An arginine stands out among the phenylalanines and other nonpolar residues on one face of ThiS, a thiamine biosynthesis protein from Desulfovibrionales. This face is the target for a nanobody. All structures and binding effects described here are computed, not measured.

Target sequence: MRIEVQCFATLASHTPQGGSMDVVEGTTIEKLIEMLNIDKNEVRLVFVNGKNQADWSFRIHPGDRIGIFPPVGGG

Starting nanobody: EVQLVESGGGTVQPGGSLRLSCEVSGTGFETLVEGWDRQAPGKQRELVATIANDGTTDYADSVKGRFAISRDKDKNTVYLEMNNLKPEDTAVYYCDVYYDDFEARRLRESWGQGTQVTVSS

Predicted complex (target, then binder):
């Protein structure tokens, strides 16, 4: 299934080329973070279609727009 | 199209206070995170404070306890209250918006033109 992904700030380089990617049906937010090679400790907020989704076991659906946002730096 | 107008910058002595404002206007989008970046001469731009659309705040370690971000939904305005200012806080401060752009069907980021904050005796 096709989804849109944008990683922000210090995570910007993890954004898939073209801003979209294919994932298998049943892919969770947690699995997506892993697929993007992002350490979970570097993720503060995940938006699904404009809404902060604090439950990272949430299953992503076709056409979802995913935003991944880091903590404001400890750097 | 999102439009951002920053104000409230200026020159203050060390230990002083300033309140920055950012009015967010336009149509066809929904904000996800609003915040403030700063860039000192010769340095990289850095996030200093954010507020998410659910009210969650976050701060850089260098400004915790001194800066406070808030949002007035009625005025579509985000504020940064800066207290106990230090020379190291001297920078151009940018209002920063991360938003869902309905026309482009993408998540995007925009900055304002910036407002200068100078802390010197």
């Amino acid at each position: 299934m096709r989804i849109e992904v944008q990683c922000f700030a210090t995570l910007a380089s993890h954004t898939p080329q073209g801003g979209s990617m294919d994932v298998v049906e049943g892919t969770t937010i947690e699995k997506l973070i892993e697929m993007l090679n992002i350490d979970k400790n570097e993720v503060r907020l995940v938006f699904v279609n404009g809404k902060n989704q604090a439950d990272w076991s949430f299953r992503i659906h076709p056409g979802d727009r995913i935003g991944i946002f880091p903590p404001v730096g400890g750097g | 199209e999102v439009q951002l107008v920053e104000s409230g910058g200026g020159t203050v002595q060390p230990g002083g206070s300033l309140r920055l404002s950012c009015e967010v206007s336009g149509t066809g989008f929904e904000t996800l995170v609003e915040g403030w970046d700063r860039q000192a001469p010769g340095k990289q731009r850095e996030l200093v404070a954010t507020i998410a659309n659910d009210g969650t705040t976050d701060y850089a370690d260098s400004v915790k306890g001194r800066f406070a971000i808030s949002r007035d939904k009625d005025k579509n305005t985000v504020y940064l209250e800066m207290n106990n200012l230090k020379p190291e806080d001297t920078a151009v401060y940018y209002c920063d918006v991360y938003y869902d752009d309905f026309e482009a069907r993408r998540l995007r980021e925009s900055w304002g033109q910036g407002t200068q904050v100078t802390v010197s005796s």

Numbering runs sequentially along each chain rather than by an antibody scheme, and residues belong to the binder unless marked as the target's. Each variant is built on and compared with the reference, the best design so far, which at first is the starting nanobody.

The first variant is Leu32Tyr + Asp54Glu + Arg106Tyr. In CDR1, Leu32 rests against target Phe47 and Gly50, while Asp54 in CDR2 and Arg106 in CDR3 only graze the surface. Carrying these substitutions, the binder is predicted to interact more weakly than the reference. Tyr32 also reaches target Phe8, and Glu54 hydrogen-bonds to target Asn52, so the contacts do not explain the loss.

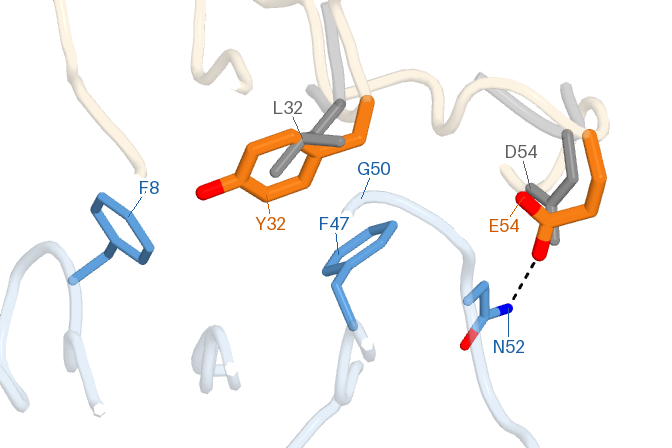
Leu32Tyr and Asp54Glu, with old side chains gray and new ones orange, beside target Phe8, Phe47, Gly50 and Asn52 in blue. Only one of the repeated predictions is pictured each time, with dashes for its possible hydrogen bonds; the description keeps to bonds found in a majority of the models.

Asp54Asn + Thr57Trp + Asp58Ile alters CDR2. The Thr57 backbone hydrogen-bonds to target Arg44, while Asp58 forms a salt bridge with that arginine and a hydrogen bond to the backbone of target Val72. Predicted affinity sinks far below the reference, and no reliable binding geometry emerges. Isoleucine can make neither of the aspartate's polar interactions, which probably contributes.

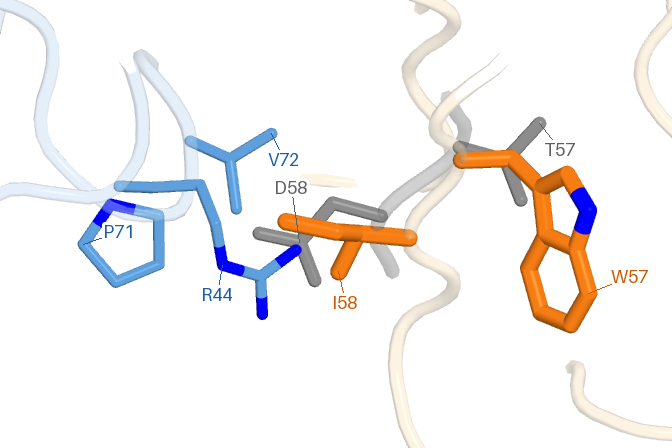
Asp58Ile and Thr57Trp beside target Arg44, Pro71 and Val72.

Asn53Ile + Asp58Leu + Tyr98Arg changes the same aspartate, along with Asn53, which hydrogen-bonds to the backbone of target Gly50, and Tyr98 in CDR3, which lies against target Phe8 and Phe69. The computed outcome is a large loss against the reference. The complex cannot be placed with confidence, but removing a salt bridge and putting charge against aromatic rings are both plausible costs.

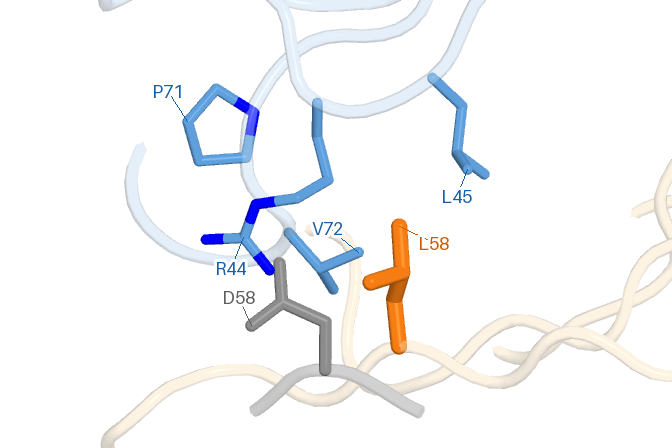
Asp58Leu with target Arg44, Leu45, Pro71 and Val72.

Thr57Ser + Asp58Val + Arg108Glu replaces both partners of target Arg44 and an arginine that brushes target Phe8. The modelled interaction is far weaker than the reference's, with no dependable pose. Suspicion again falls on the missing carboxylate at position 58, although that change is not isolated.

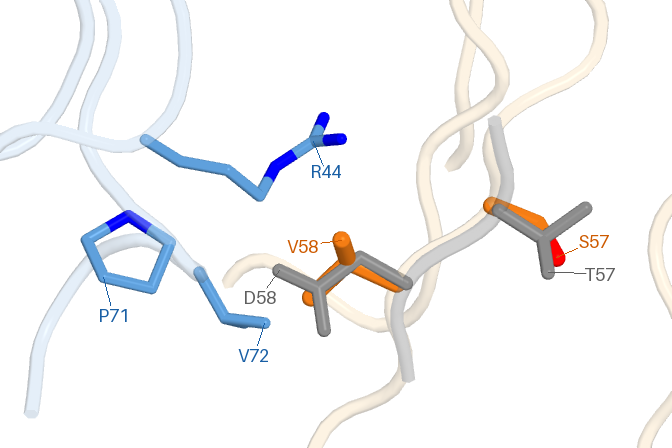
Asp58Val and Thr57Ser near target Arg44, Pro71 and Val72.

Val33Gly + Thr50Ile + Asn53Phe changes Asn53 and two packing residues: Val33 meets target Phe47 and Phe69, and Thr50 meets target Phe69 and Val72. Affinity is expected to fall far below the reference. The geometry is uncertain, but glycine may leave a hollow while the larger side chains crowd their surroundings.

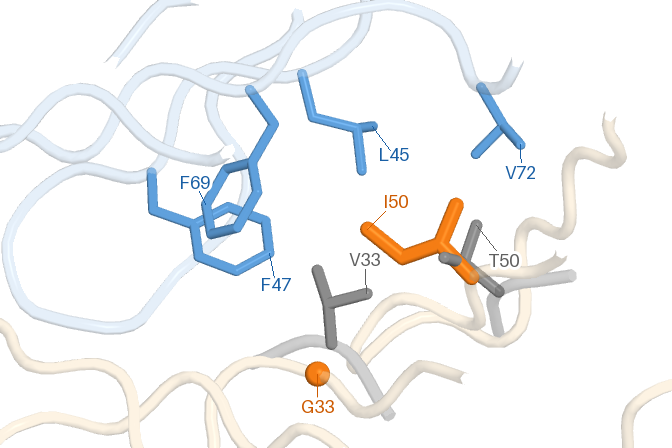
Thr50Ile and Val33Gly with target Leu45, Phe47, Phe69 and Val72.

Asn53Leu + Thr56Val + Tyr98Phe involves the hydrogen bond to target Gly50, a glancing contact with target Arg44, and the tyrosine's aromatic packing. The predicted outcome is a wash, and the reference stands. Phe98 keeps both aromatic partners while Leu53 makes no lasting contact, suggesting that neither the tyrosine hydroxyl nor the Asn53 hydrogen bond is essential.

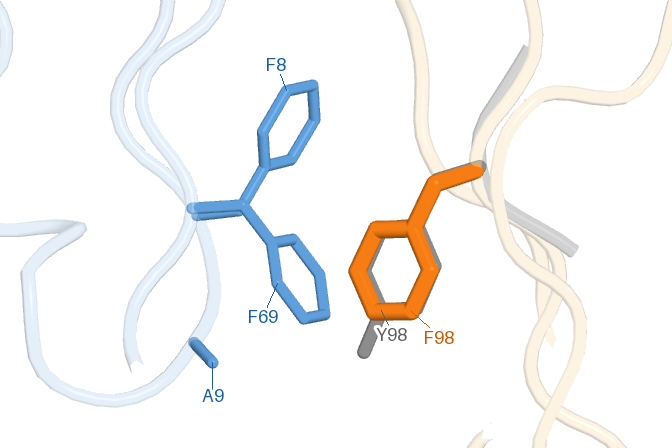
Tyr98Phe beside target Phe8, Ala9 and Phe69.

In Thr56Ile + Phe102Leu + Leu107Ile, the most engaged original residue is Leu107, which touches target Gln6, Phe8 and Ile66. Thr56 is peripheral, and Phe102 has no stable contact. With these substitutions, the binder forms a stronger predicted interaction and becomes the reference, carrying all three forward. Ile107 retains target Phe8 and Ile66, and Arg106 gains a salt bridge to target Glu4. Arg105 hydrogen-bonds to the backbone of target Gly63, though it nears the like charge of target Arg65. CDR3 may be seated better, but no single substitution can be credited.

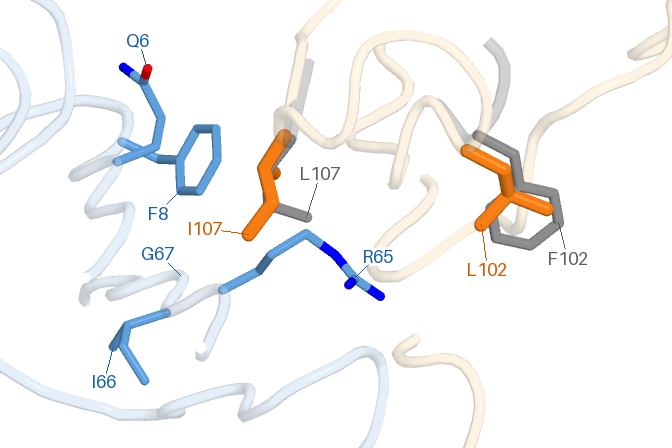
Leu107Ile and Phe102Leu with target Gln6, Phe8, Arg65 and Ile66.

Leu32Tyr + Val33Ile + Tyr98Phe changes residues that together cover target Phe8, Phe47 and Phe69. Computed affinity drops below the reference. Their packing persists and Ile33 adds target Leu45, but Arg105 loses its hydrogen bond. Tyr32 has now appeared in two losses and may suit its site less well than leucine.

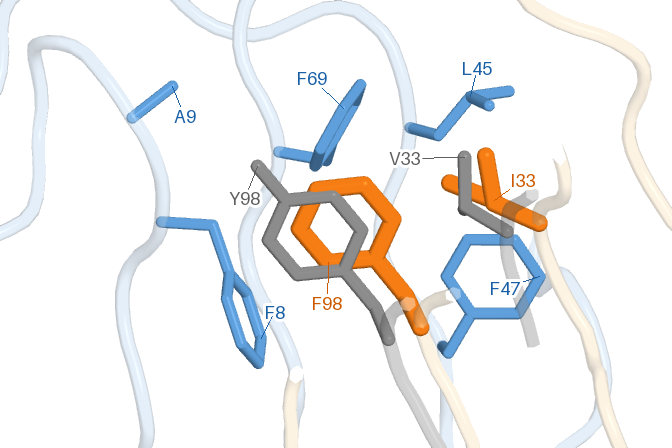
Val33Ile and Tyr98Phe with target Phe8, Leu45, Phe47 and Phe69.

Asp54Arg + Asp58His + Tyr98Phe removes the tyrosine hydroxyl and two acids: Asp54, now hydrogen-bonded to target Asn52, and Asp58, paired with target Arg44. Relative to the reference, the prediction is a large loss. The binder shifts, Arg54 finds no steady partner, and His58 merely leans on target Pro71. Losing the polar interactions of both acids is the likely cause.

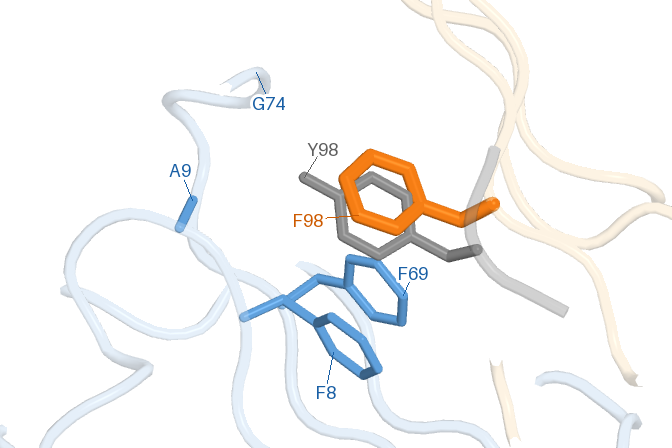
Tyr98Phe with target Phe8, Phe69 and Gly74.

Val33Phe + Ile56Glu + Ile107Gly alters the valine on target Phe47 and Phe69, the lightly engaged Ile56, and the isoleucine on target Phe8 and Ile66. This binder's modelled interaction is far weaker than the reference's. Phe33 adds target Leu45, but Gly107 hardly reaches the surface and the Arg106 salt bridge disappears. Glycine probably sacrifices packing and loosens CDR3.

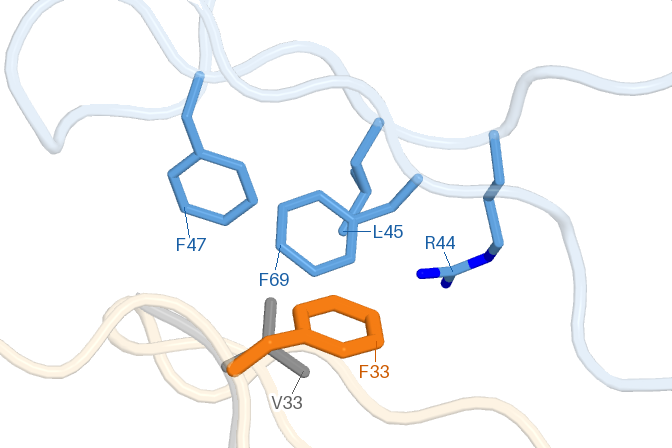
Val33Phe among target Arg44, Leu45, Phe47 and Phe69.

Thr31Val + Val33Ile + Tyr98Phe revisits two residues facing the target phenylalanines, together with Thr31, which has no persistent contact. Predicted affinity rises above the reference, and all three substitutions pass into the new reference. Ile33 reaches target Leu45 and the Ile107 backbone hydrogen-bonds to target Gln6, although contacts with target Glu4 and Ile66 lapse. The same substitutions at 33 and 98 lost ground alongside Leu32Tyr, so the difference lies in keeping Leu32, gaining Val31, or both. Val31 has no steady target contact, so any effect it has is presumably indirect.

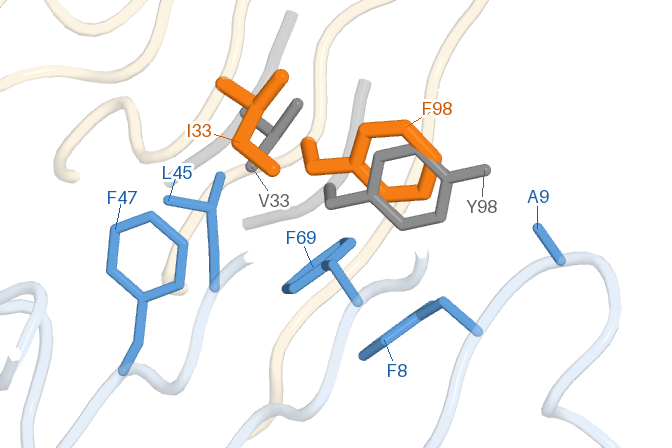
Val33Ile and Tyr98Phe with target Phe8, Leu45, Phe47 and Phe69.

Ile33Val + Arg105Pro + Ile107Leu reverts the isoleucines that touch target Leu45 and Phe8, and replaces an arginine lying against target Arg65. The computed result is a large loss against the reference. Val33 gives up target Leu45, Pro105 makes little contact, and Leu107 packs without the backbone hydrogen bond. Proline may also distort the loop, outweighing any relief of charge repulsion.

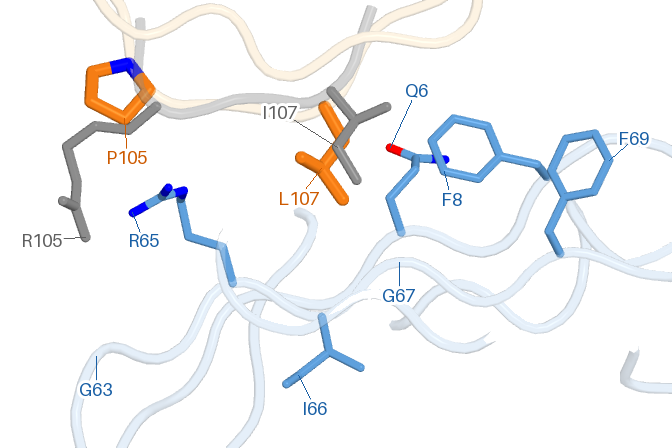
Ile107Leu and Arg105Pro with target Gln6, Phe8, Arg65 and Ile66.

Ile33Arg + Phe98Leu + Asp100Asn changes two partners of target Phe69 and the aspartate that forms a salt bridge with target Arg65. The binder is predicted to interact far more weakly than the reference, and its placement is unresolved. Burying a charge in the nonpolar patch while neutralizing a salt bridge would plausibly do this.

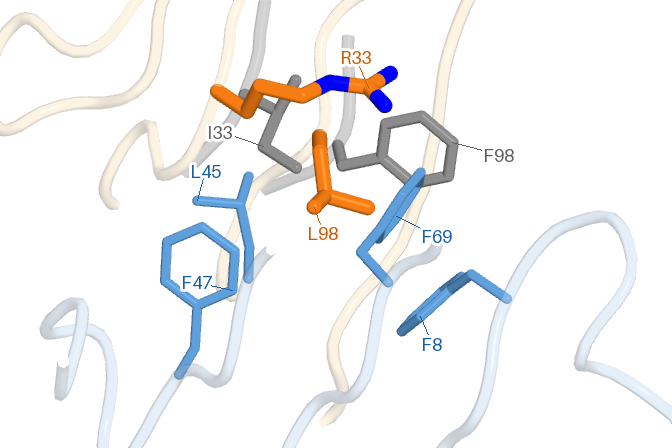
Ile33Arg and Phe98Leu with target Phe8, Leu45, Phe47 and Phe69.

Asp58Ser + Tyr59Arg + Arg106Leu replaces the acid paired with target Arg44 and two residues that skim target Val72 and Gln6, respectively. Expected affinity sinks far below the reference, without a trustworthy pose. Serine is polar but uncharged, and Arg59 may add repulsion near the target arginine.

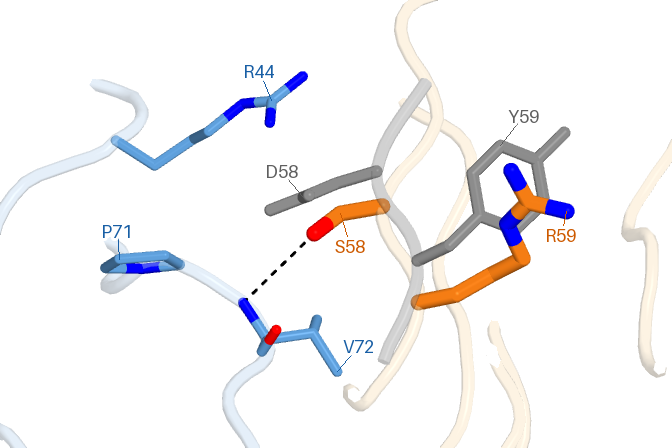
Asp58Ser and Tyr59Arg beside target Arg44, Pro71 and Val72.

Ile33Leu + Asn53Asp + Asp58Glu makes conservative changes to residues contacting target Phe47, Gly50 and Arg44, respectively. Compared with the reference, the modelled outcome is a large loss. Glu58 preserves the aspartate's interactions, but Leu33 leaves target Phe47, Asp53 disengages, and Asp54, Thr57 and Ile107 lose hydrogen bonds. Keeping the charge at 58 appears insufficient when shape and neighboring charge change.

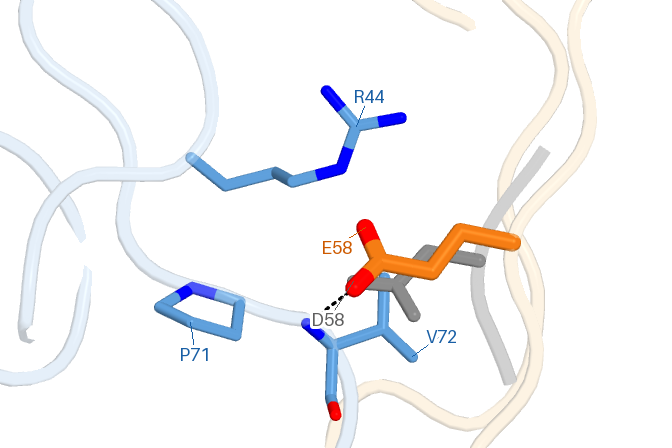
Asp58Glu beside target Arg44, Pro71 and Val72.

Ala52Leu + Phe98Tyr + Arg105Gly alters the alanine on target Leu45, the ring on target Phe8 and Phe69, and the arginine on target Arg65. The predicted interaction is far weaker than the reference's. Leu52 and Tyr98 keep those partners, but Gly105 scarcely touches the target, and the Asp54 and Thr57 hydrogen bonds vanish. Leucine may wedge CDR2 away, and glycine may slacken CDR3.

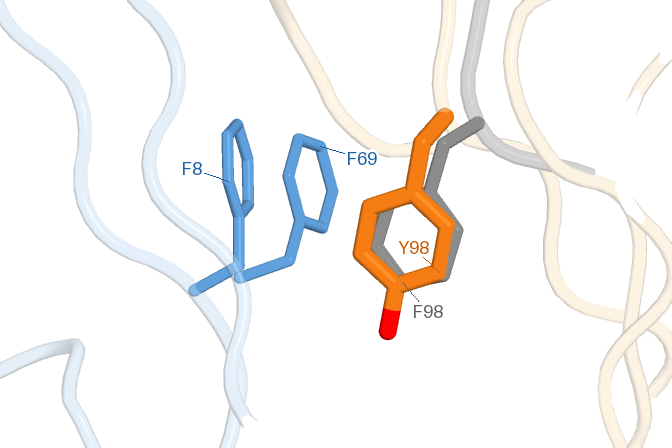
Phe98Tyr with target Phe8 and Phe69.

Asp54Tyr + Tyr59Arg + Ile107Leu replaces the residues hydrogen-bonded to target Asn52 and Gln6, plus the tyrosine near target Val72. Computed affinity falls far below the reference. Tyr54 keeps its hydrogen bond and adds target Phe47, but Asn53 and Leu107 lack theirs. Both returns to Leu107 lose the backbone bond and accompany large losses, suggesting a preference for isoleucine.

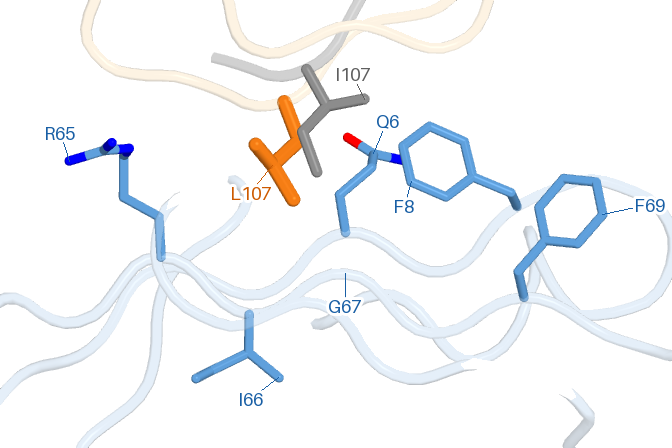
Ile107Leu with target Gln6, Phe8, Arg65 and Ile66.

Ile33Phe + Asn53Glu + Phe98Ser changes two residues on the target's aromatic patch and the partner of target Gly50. The predicted outcome is a large loss against the reference. Phe33 misses target Phe47, Glu53 holds no contact, and the Thr57 and Ile107 backbone bonds disappear. Ser98 still touches target Phe8 and Phe69 but probably covers them poorly.

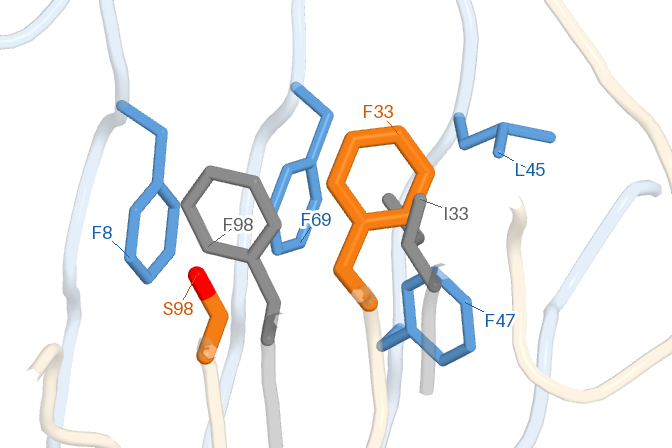
Ile33Phe and Phe98Ser with target Phe8, Leu45, Phe47 and Phe69.

The best design overall carries Thr31Val + Val33Ile + Thr56Ile + Tyr98Phe + Phe102Leu + Leu107Ile. It is predicted to bind far better than the starting nanobody, through a confidently modelled interface.

Final sequence: EVQLVESGGGTVQPGGSLRLSCEVSGTGFEVLIEGWDRQAPGKQRELVATIANDGITDYADSVKGRFAISRDKDKNTVYLEMNNLKPEDTAVYYCDVFYDDLEARRIRESWGQGTQVTVSS

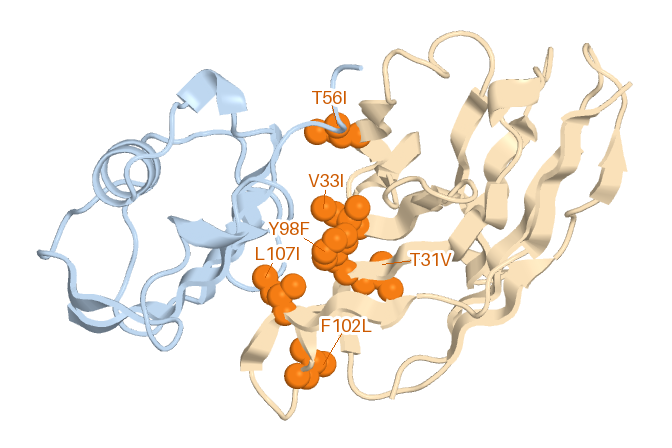
The final complex, with the target pale blue, the binder pale orange, and side chains that differ from the start as orange spheres.

The predictions favor a closely fitted nonpolar center flanked by acids, though each preference is inferred from substitutions made in groups. Leu32, Ile33, Phe98 and Ile107 cover target Phe8, Leu45, Phe47 and Phe69. Isoleucine is favored at 33 and 107, and an aromatic ring at 98. In CDR2, a small residue at 52 and a nonpolar one at 56 appear to suit target Leu45.

Around this center, the models favor Asp58 for target Arg44 and the backbone of target Val72, Asp100 for target Arg65, and Asp54 for target Asn52. Above all, they argue against replacing Asp58, since every variant that does so fares far worse, even with glutamate. They also disfavor tyrosine at 32, charge in the aromatic patch, phenylalanine or glycine at 33, glycine or proline at 105, and glycine at 107.